# Editing a minibinder against ribonuclease VapC

Target, bacterial ribonuclease VapC: MRAYLDSDILIWHLRGEIRALDFIRSLQDSHAYALWIGALQRAEIIFFMRPSEEADTLLFLSEFKTAPVDQVIVDEAGSLYRRWRPSHGIDINDAILAATVMRTGGTLFTLNSKHYPMPGIVVKKAW

Starting binder: SEQEAEYEEEFAEFMSEQAREYFAFLRELDARAGELSKEEEDALHDEFKAESEAKQAEFLEYMKAKGAGEFLEEFYGNVYNQ

This is the structural model for those sequences.
């Protein structure tokens, strides 16, 4: 099964948070999950990494497959955004990630599960 | 295990099909936005959610009958939060 990790988990790991490391290891050790991220979640890390961090960051990200974003995903995310932004304050990155997860039948792991109220999404709080 | 992989694939296929139905429903709501009040939209959305929850309940019973109880405990969360 695809485990999509939201950028908040990845950022805490890169900052040295032990709970993030333990969580990622638990998914790897289970062998039930293939590790995935959304393209925009990868972008949140790549855009802001310092040059001194680049080699280690890219090595870490190499453990994840990155889901592409095409027109269909964008249009579906647009529908989610219009429906759920007024009540739950989701942003564009949340909506695109949600559409990606739902379309592939994967599981989303995040620290902010309240941003993913969509019917049918499989979301779990990481810790 | 190979059996857990088969349960996982069937679950993912069901969830992705439910998602396609929801996106089609949302697209229909968007096409009718000039015709519907907010209250009418919310009512249609609630109706769709109830129908989807009924389909999910049937699917979960089917999976349990196949012996997927432990798989469901591990991977099934509050997919349609009640």
């Amino acid at each position: 099964m695809r485990a999509y990790l939201d950028s908040d988990i990845l950022i805490w790991h890169l900052r040295g948070e032990i709970r993030a490391l333990d969580f990622i290891r638990s998914l790897q050790d289970s062998h039930a999950y293939a590790l995935w991220i959304g393209a925009l979640q990868r972008a949140e890390i790549i855009f802001f990494m310092r040059p001194s961090e680049e080699a280690d960051t890219l090595l870490f990200l190499s453990e994840f497959k990155t889901a592409p974003v095409d027109q269909v995903i964008v249009d579906e995310a647009g529908s989610l955004y219009r429906r759920w932004r007024p009540s739950h304050g989701i942003d564009i990155n949340d909506a695109i990630l949600a559409a990606t997860v739902m379309r592939t039948g994967g599981t989303l792991f995040t620290l902010n599960s309240k941003h993913y109220p969509m019917p049918g999404i499989v979301v779990k709080k990481a810790w | 295990s190979e059996q857990e992989a088969e349960y996982e694939e069937e679950f993912a296929e069901f969830m992705s099909e439910q998602a396609r139905e929801y996106f089609a429903f949302l697209r229909e709501l968007d096409a009718r936005a000039g015709e519907l009040s907010k209250e009418e939209e919310d009512a249609l959305h609630d109706e769709f959610k109830a129908e989807s929850e009924a389909k999910q309940a049937e699917f979960l019973e089917y999976m349990k009958a196949k012996g997927a109880g432990e798989f469901l405990e591990e991977f099934y969360g509050n997919v349609y939060n009640q």

All structures and binding outcomes here are computed predictions, with no experiments behind them.

## Design 1: F23L

The starting binder is the first reference. Its F23, in helix 1, rests against target E76, L80, A99 and M102. Does F23L strengthen binding?

Prediction: Yes, binding strengthens. Leucine keeps all but the A99 contact. The binder shifts, losing hydrogen bonds to target M1 and K124, while its A19 reaches target G120 and its Y22 packs against target W84 and M118. This reseating may explain the gain. F23L joins the reference.

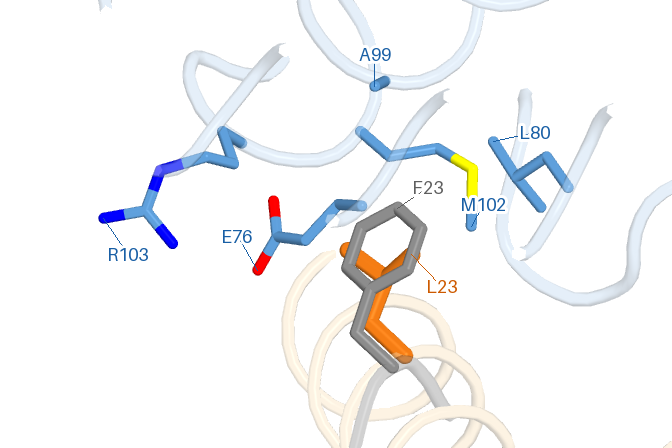
F23L, with the old side chain gray, the new one orange, and target E76, L80, A99 and M102 blue. The close-ups each come from a single predicted structure, whose polar contacts are dashed; only those that persist from model to model count as bonds in the text.

## Design 2: K49I and Y80F

Binder K49, in helix 2, touches target W84, while binder Y80, in helix 3, has no lasting target contact. Would the K49I/Y80F variant be a stronger or a weaker candidate?

Prediction: Stronger, it seems. I49 meets target P119, and F80 finds no steady partner. Nonpolar packing against proline plausibly helps, but neither edit is tested alone. Both are carried forward.

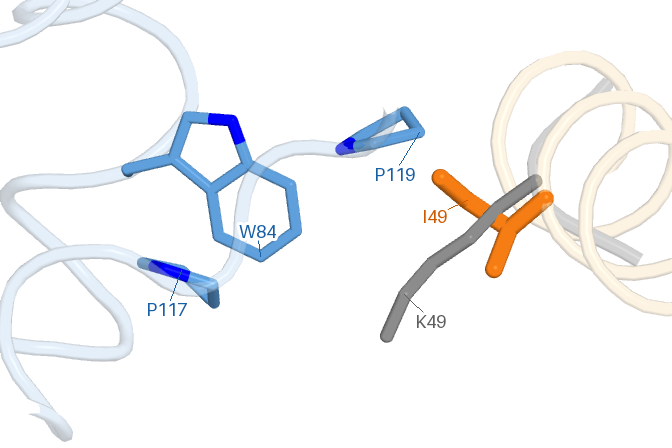
K49I beside target W84, P117 and P119.

## Design 3: L23Y

Binder L23 sits against target E76, L80 and M102. Might the L23Y variant bind more poorly?

Prediction: No; binding should be similar. Tyrosine touches the same residues, suggesting that this patch accepts a ring as well as a branched side chain. The reference keeps leucine.

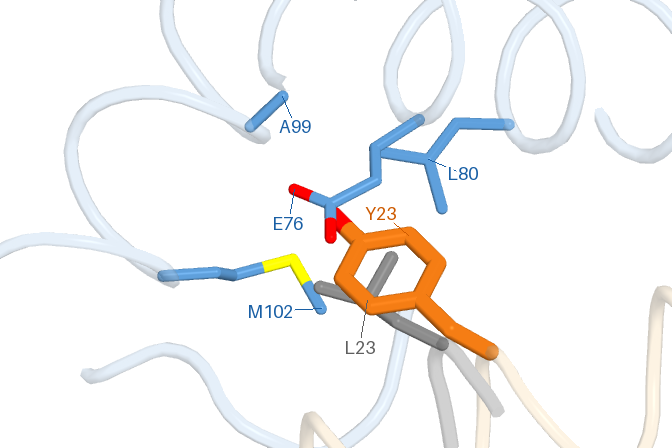
L23Y with target E76, L80, A99 and M102.

## Design 4: H45W

Binder H45, in helix 2, lies against target R83 and W84. Would the binder bind better or worse after H45W?

Prediction: Far worse, apparently. The binder cannot be placed reliably, so there are no new contacts to interpret. Tryptophan's double ring may be too large here. H45 stays.

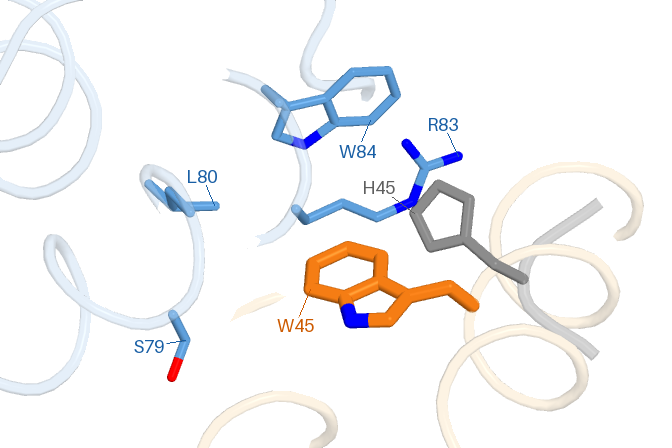
H45W with target S79, L80, R83 and W84.

## Design 5: Q82I

Q82, the binder's last residue, only grazes target V123. Does Q82I strengthen binding?

Prediction: No, binding stays about the same. Isoleucine makes no persistent contact, so this chain end probably contributes little. The reference is unchanged.

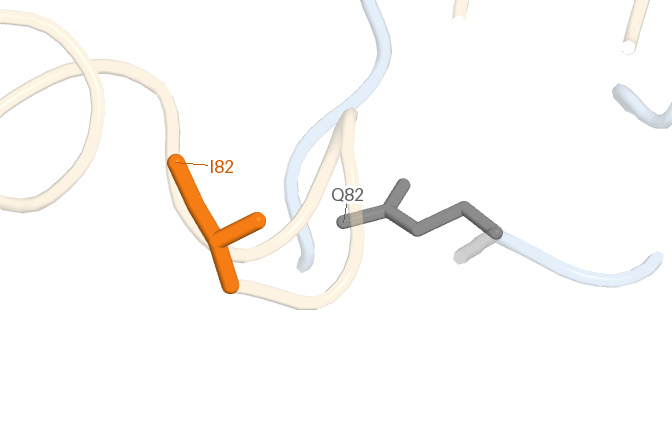
Q82I, with the old binder overlaid on the new pose and no target residue near enough to draw.

## Design 6: L23S and Q56F

Binder L23 contacts target E76, L80 and M102, while binder Q56, in helix 2, brushes target P119 and G120. Would the L23S/Q56F variant be a stronger or a weaker candidate?

Prediction: Weaker, it seems. The binder adopts a different pose, with S23 hydrogen-bonding to target E44 and F56 lacking a stable partner. Small, polar serine may fail to hold leucine's patch, though Q56F could also be responsible. Neither edit is kept.

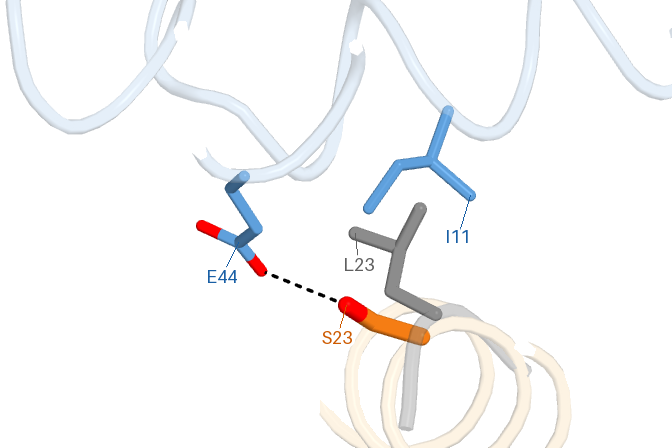
L23S near target I11 and E44, with the old binder overlaid on the new pose.

## Design 7: L26Y

Binder L26, in helix 1, rests on target S79 and L80. Might the L26Y variant bind more poorly?

Prediction: Yes, much poorer binding is expected. Tyrosine contacts target L80, R83 and P119 in a shifted pose. Binder F11 loses target V122, and binder M15 and A19 lose target G120. The larger side chain may lever that stretch of helix away. L26 stays.

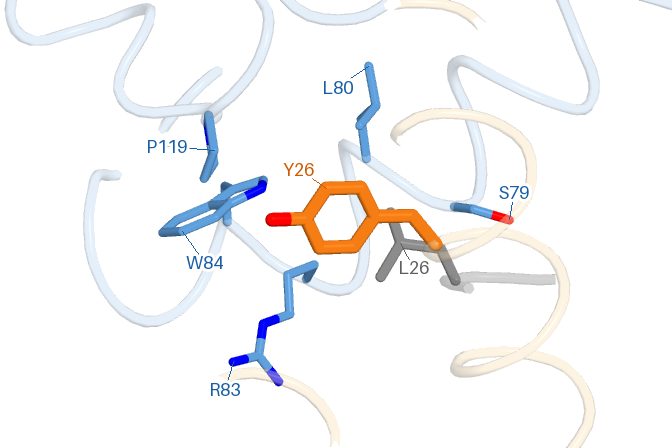
L26Y among target S79, L80, R83, W84 and P119.

## Design 8: D42Y

Binder D42, in helix 2, forms a salt bridge with target R83. Would the binder bind better or worse after D42Y?

Prediction: Neither, it should be similar. Tyrosine has no steady contact, but target R83 now pairs with binder D30 and touches binder L26 and L29, which may offset the lost bridge. The reference keeps D42.

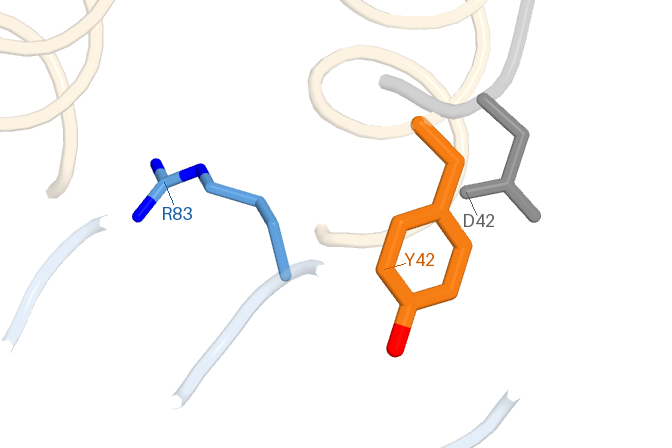
D42Y with target R83.

## Design 9: F75N

Binder F75, in helix 3, hydrogen-bonds to target K124 through its backbone. Does F75N strengthen binding?

Prediction: Yes, it strengthens binding. The backbone bond survives, binder Y76 gains packing against target K124, and binder N78 hydrogen-bonds to the backbone of target V123. Replacing a ring that does no steady packing on the target may let its neighbours settle closer. F75N joins the reference.

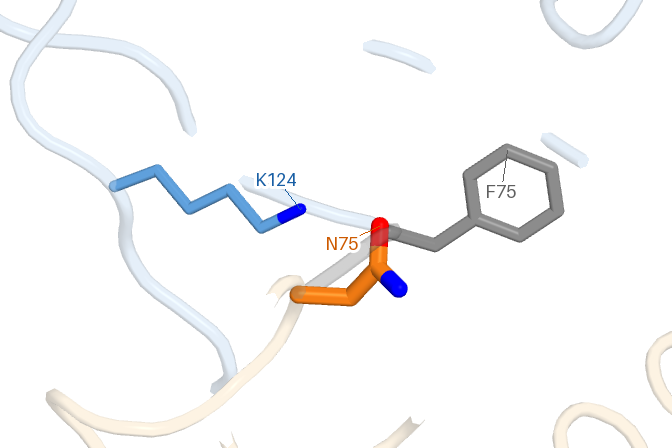
F75N beside target K124.

## Design 10: E41Q

Binder E41, in helix 2, makes only glancing contact with target R83. Would the E41Q variant be a stronger or a weaker candidate?

Prediction: Neither; it seems equivalent. Glutamine's contact is just as slight, suggesting that the negative charge matters little here. E41 stays.

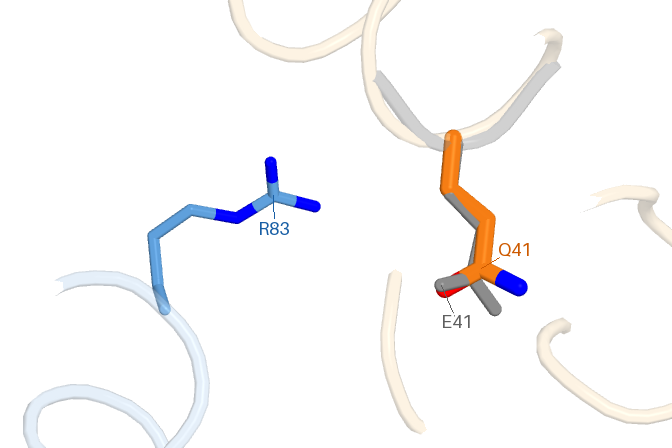
E41Q with target R83.

## Design 11: Y22E

Binder Y22, in helix 1, nestles among target L80, W84, M118 and P119 and hydrogen-bonds to W84. Might the Y22E variant bind more poorly?

Prediction: Yes, far poorer binding is expected. Glutamate touches target M102, M118 and P119 and hydrogen-bonds to the G120 backbone, but loses L80 and W84. A charge is probably a poor substitute for a ring in these largely nonpolar surroundings. Y22 stays.

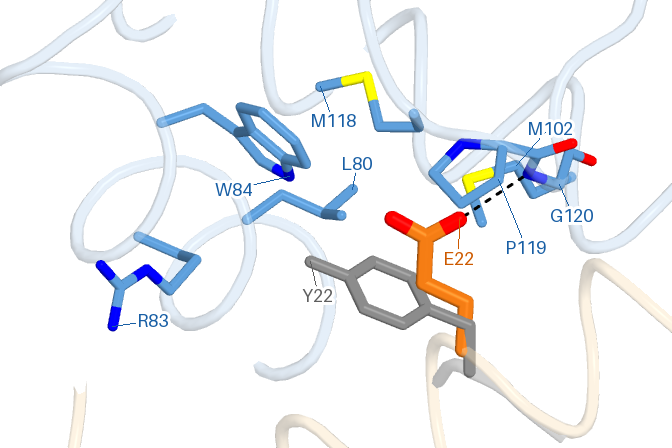
Y22E among target L80, W84, M102, M118, P119 and G120.

## Design 12: Q56K

Binder Q56 now only skims target G120. Would the binder bind better or worse after Q56K?

Prediction: Better. Lysine has no lasting target contact, and binder K38 comes near the similarly charged target R83, which would normally be unfavourable. The contacts do not explain the gain. Q56K is carried forward.

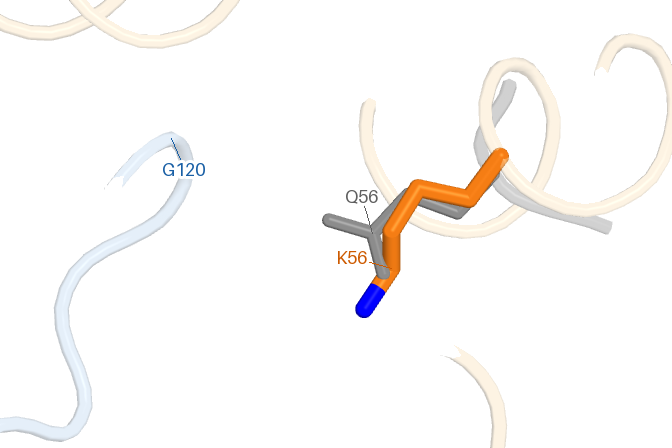
Q56K with target G120.

## Design 13: H45Y

In this reference, binder H45 still touches target R83 and W84. Does H45Y strengthen binding?

Prediction: No, binding gets weaker. Tyrosine keeps only R83, and binder Y22 loses its packing against target W84 and M118. The longer ring may disturb the fit around W84, outweighing a new salt bridge between binder E41 and target R83. The edit is dropped.

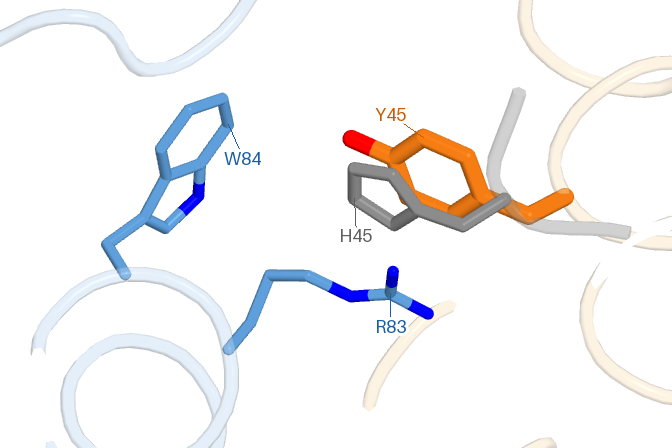
H45Y beside target R83 and W84.

## Design 14: H45I

H45I replaces the binder's histidine ring, which contacts target R83 and W84, with a branched nonpolar group. Would this variant be a stronger or a weaker candidate?

Prediction: Much weaker, it seems. Isoleucine touches R83 alone, and binder I49 moves from target P119 to W84. Hydrophobicity apparently cannot replace histidine's flat shape or polarity. The reference is unchanged.

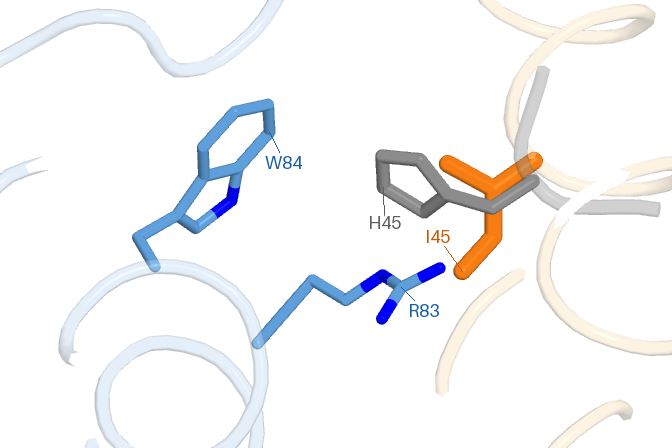
H45I beside target R83 and W84.

## Design 15: D30E

Binder D30, in helix 1, hydrogen-bonds to target S79 and forms a salt bridge with target R82. Might the D30E variant bind more poorly?

Prediction: No; binding should be similar. Glutamate preserves both interactions and adds packing against S79, so either acid seems able to reach these partners. D30 stays.

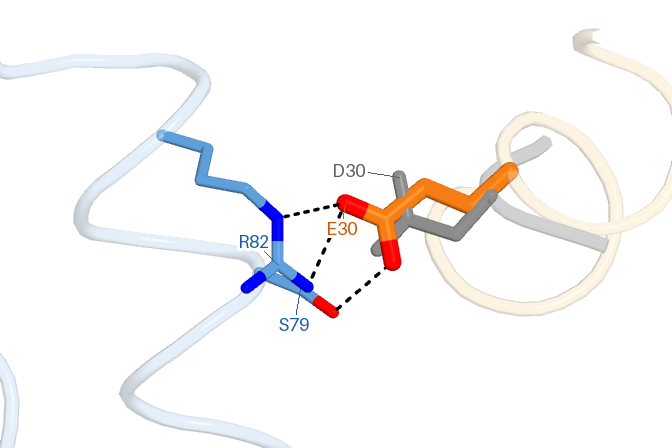
D30E with target S79 and R82.

## Design 16: H45L

Binder H45 leans on target R83 and W84. Would the binder bind better or worse after H45L?

Prediction: Much worse, apparently. Leucine retains only R83. Binder D42 also loses its salt bridge to target R83, and binder I49 loses target P119. A compact, polar ring may be needed to keep helix 2 seated. The edit is dropped.

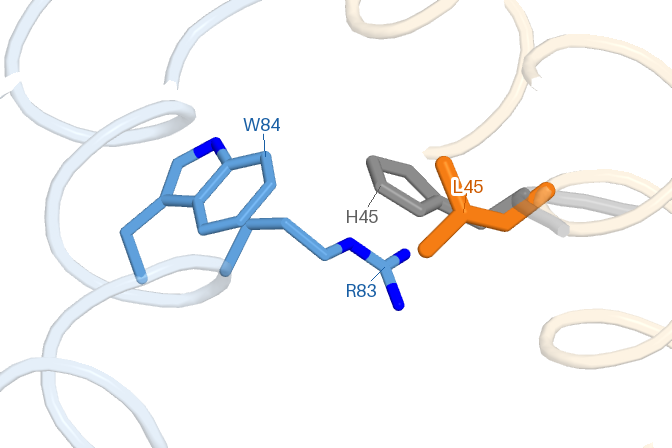
H45L beside target R83 and W84.

## What this target wants from a binder

The best design carries F23L, K49I, Q56K, F75N and Y80F. Its interface is confidently modelled, and it is predicted to bind far better than the start.

Final binder: SEQEAEYEEEFAEFMSEQAREYLAFLRELDARAGELSKEEEDALHDEFIAESEAKKAEFLEYMKAKGAGEFLEENYGNVFNQ

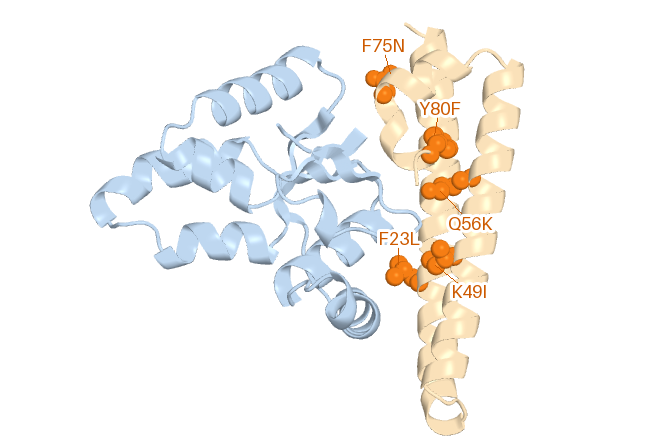
The final complex, with the target pale blue, the binder pale orange and side chains that differ from the start as orange spheres.

The predictions favour an interface centred on binder Y22, L26 and H45, which together cover target S79, L80, R83, W84, M118 and P119. Position 22 suits a hydrogen-bonding aromatic, and 26 a moderately sized aliphatic side chain. At 45, histidine outperforms tryptophan, tyrosine, isoleucine and leucine. Binder position 23 accepts leucine or tyrosine against target E76, L80 and M102.

Around this centre, the favoured design places binder I49 on target P119 and an acid at binder position 30 beside target R82. Asparagine is preferred to phenylalanine at binder position 75, where helix 3 meets the target's V122–K124 strand. Lysine is favoured at binder position 56 for no evident reason, while the edits tried at 41, 42 and 82 make little difference.

The predictions argue against replacing binder H45, putting an acid at 22 or a bulky ring at 26, and combining serine at 23 with phenylalanine at 56.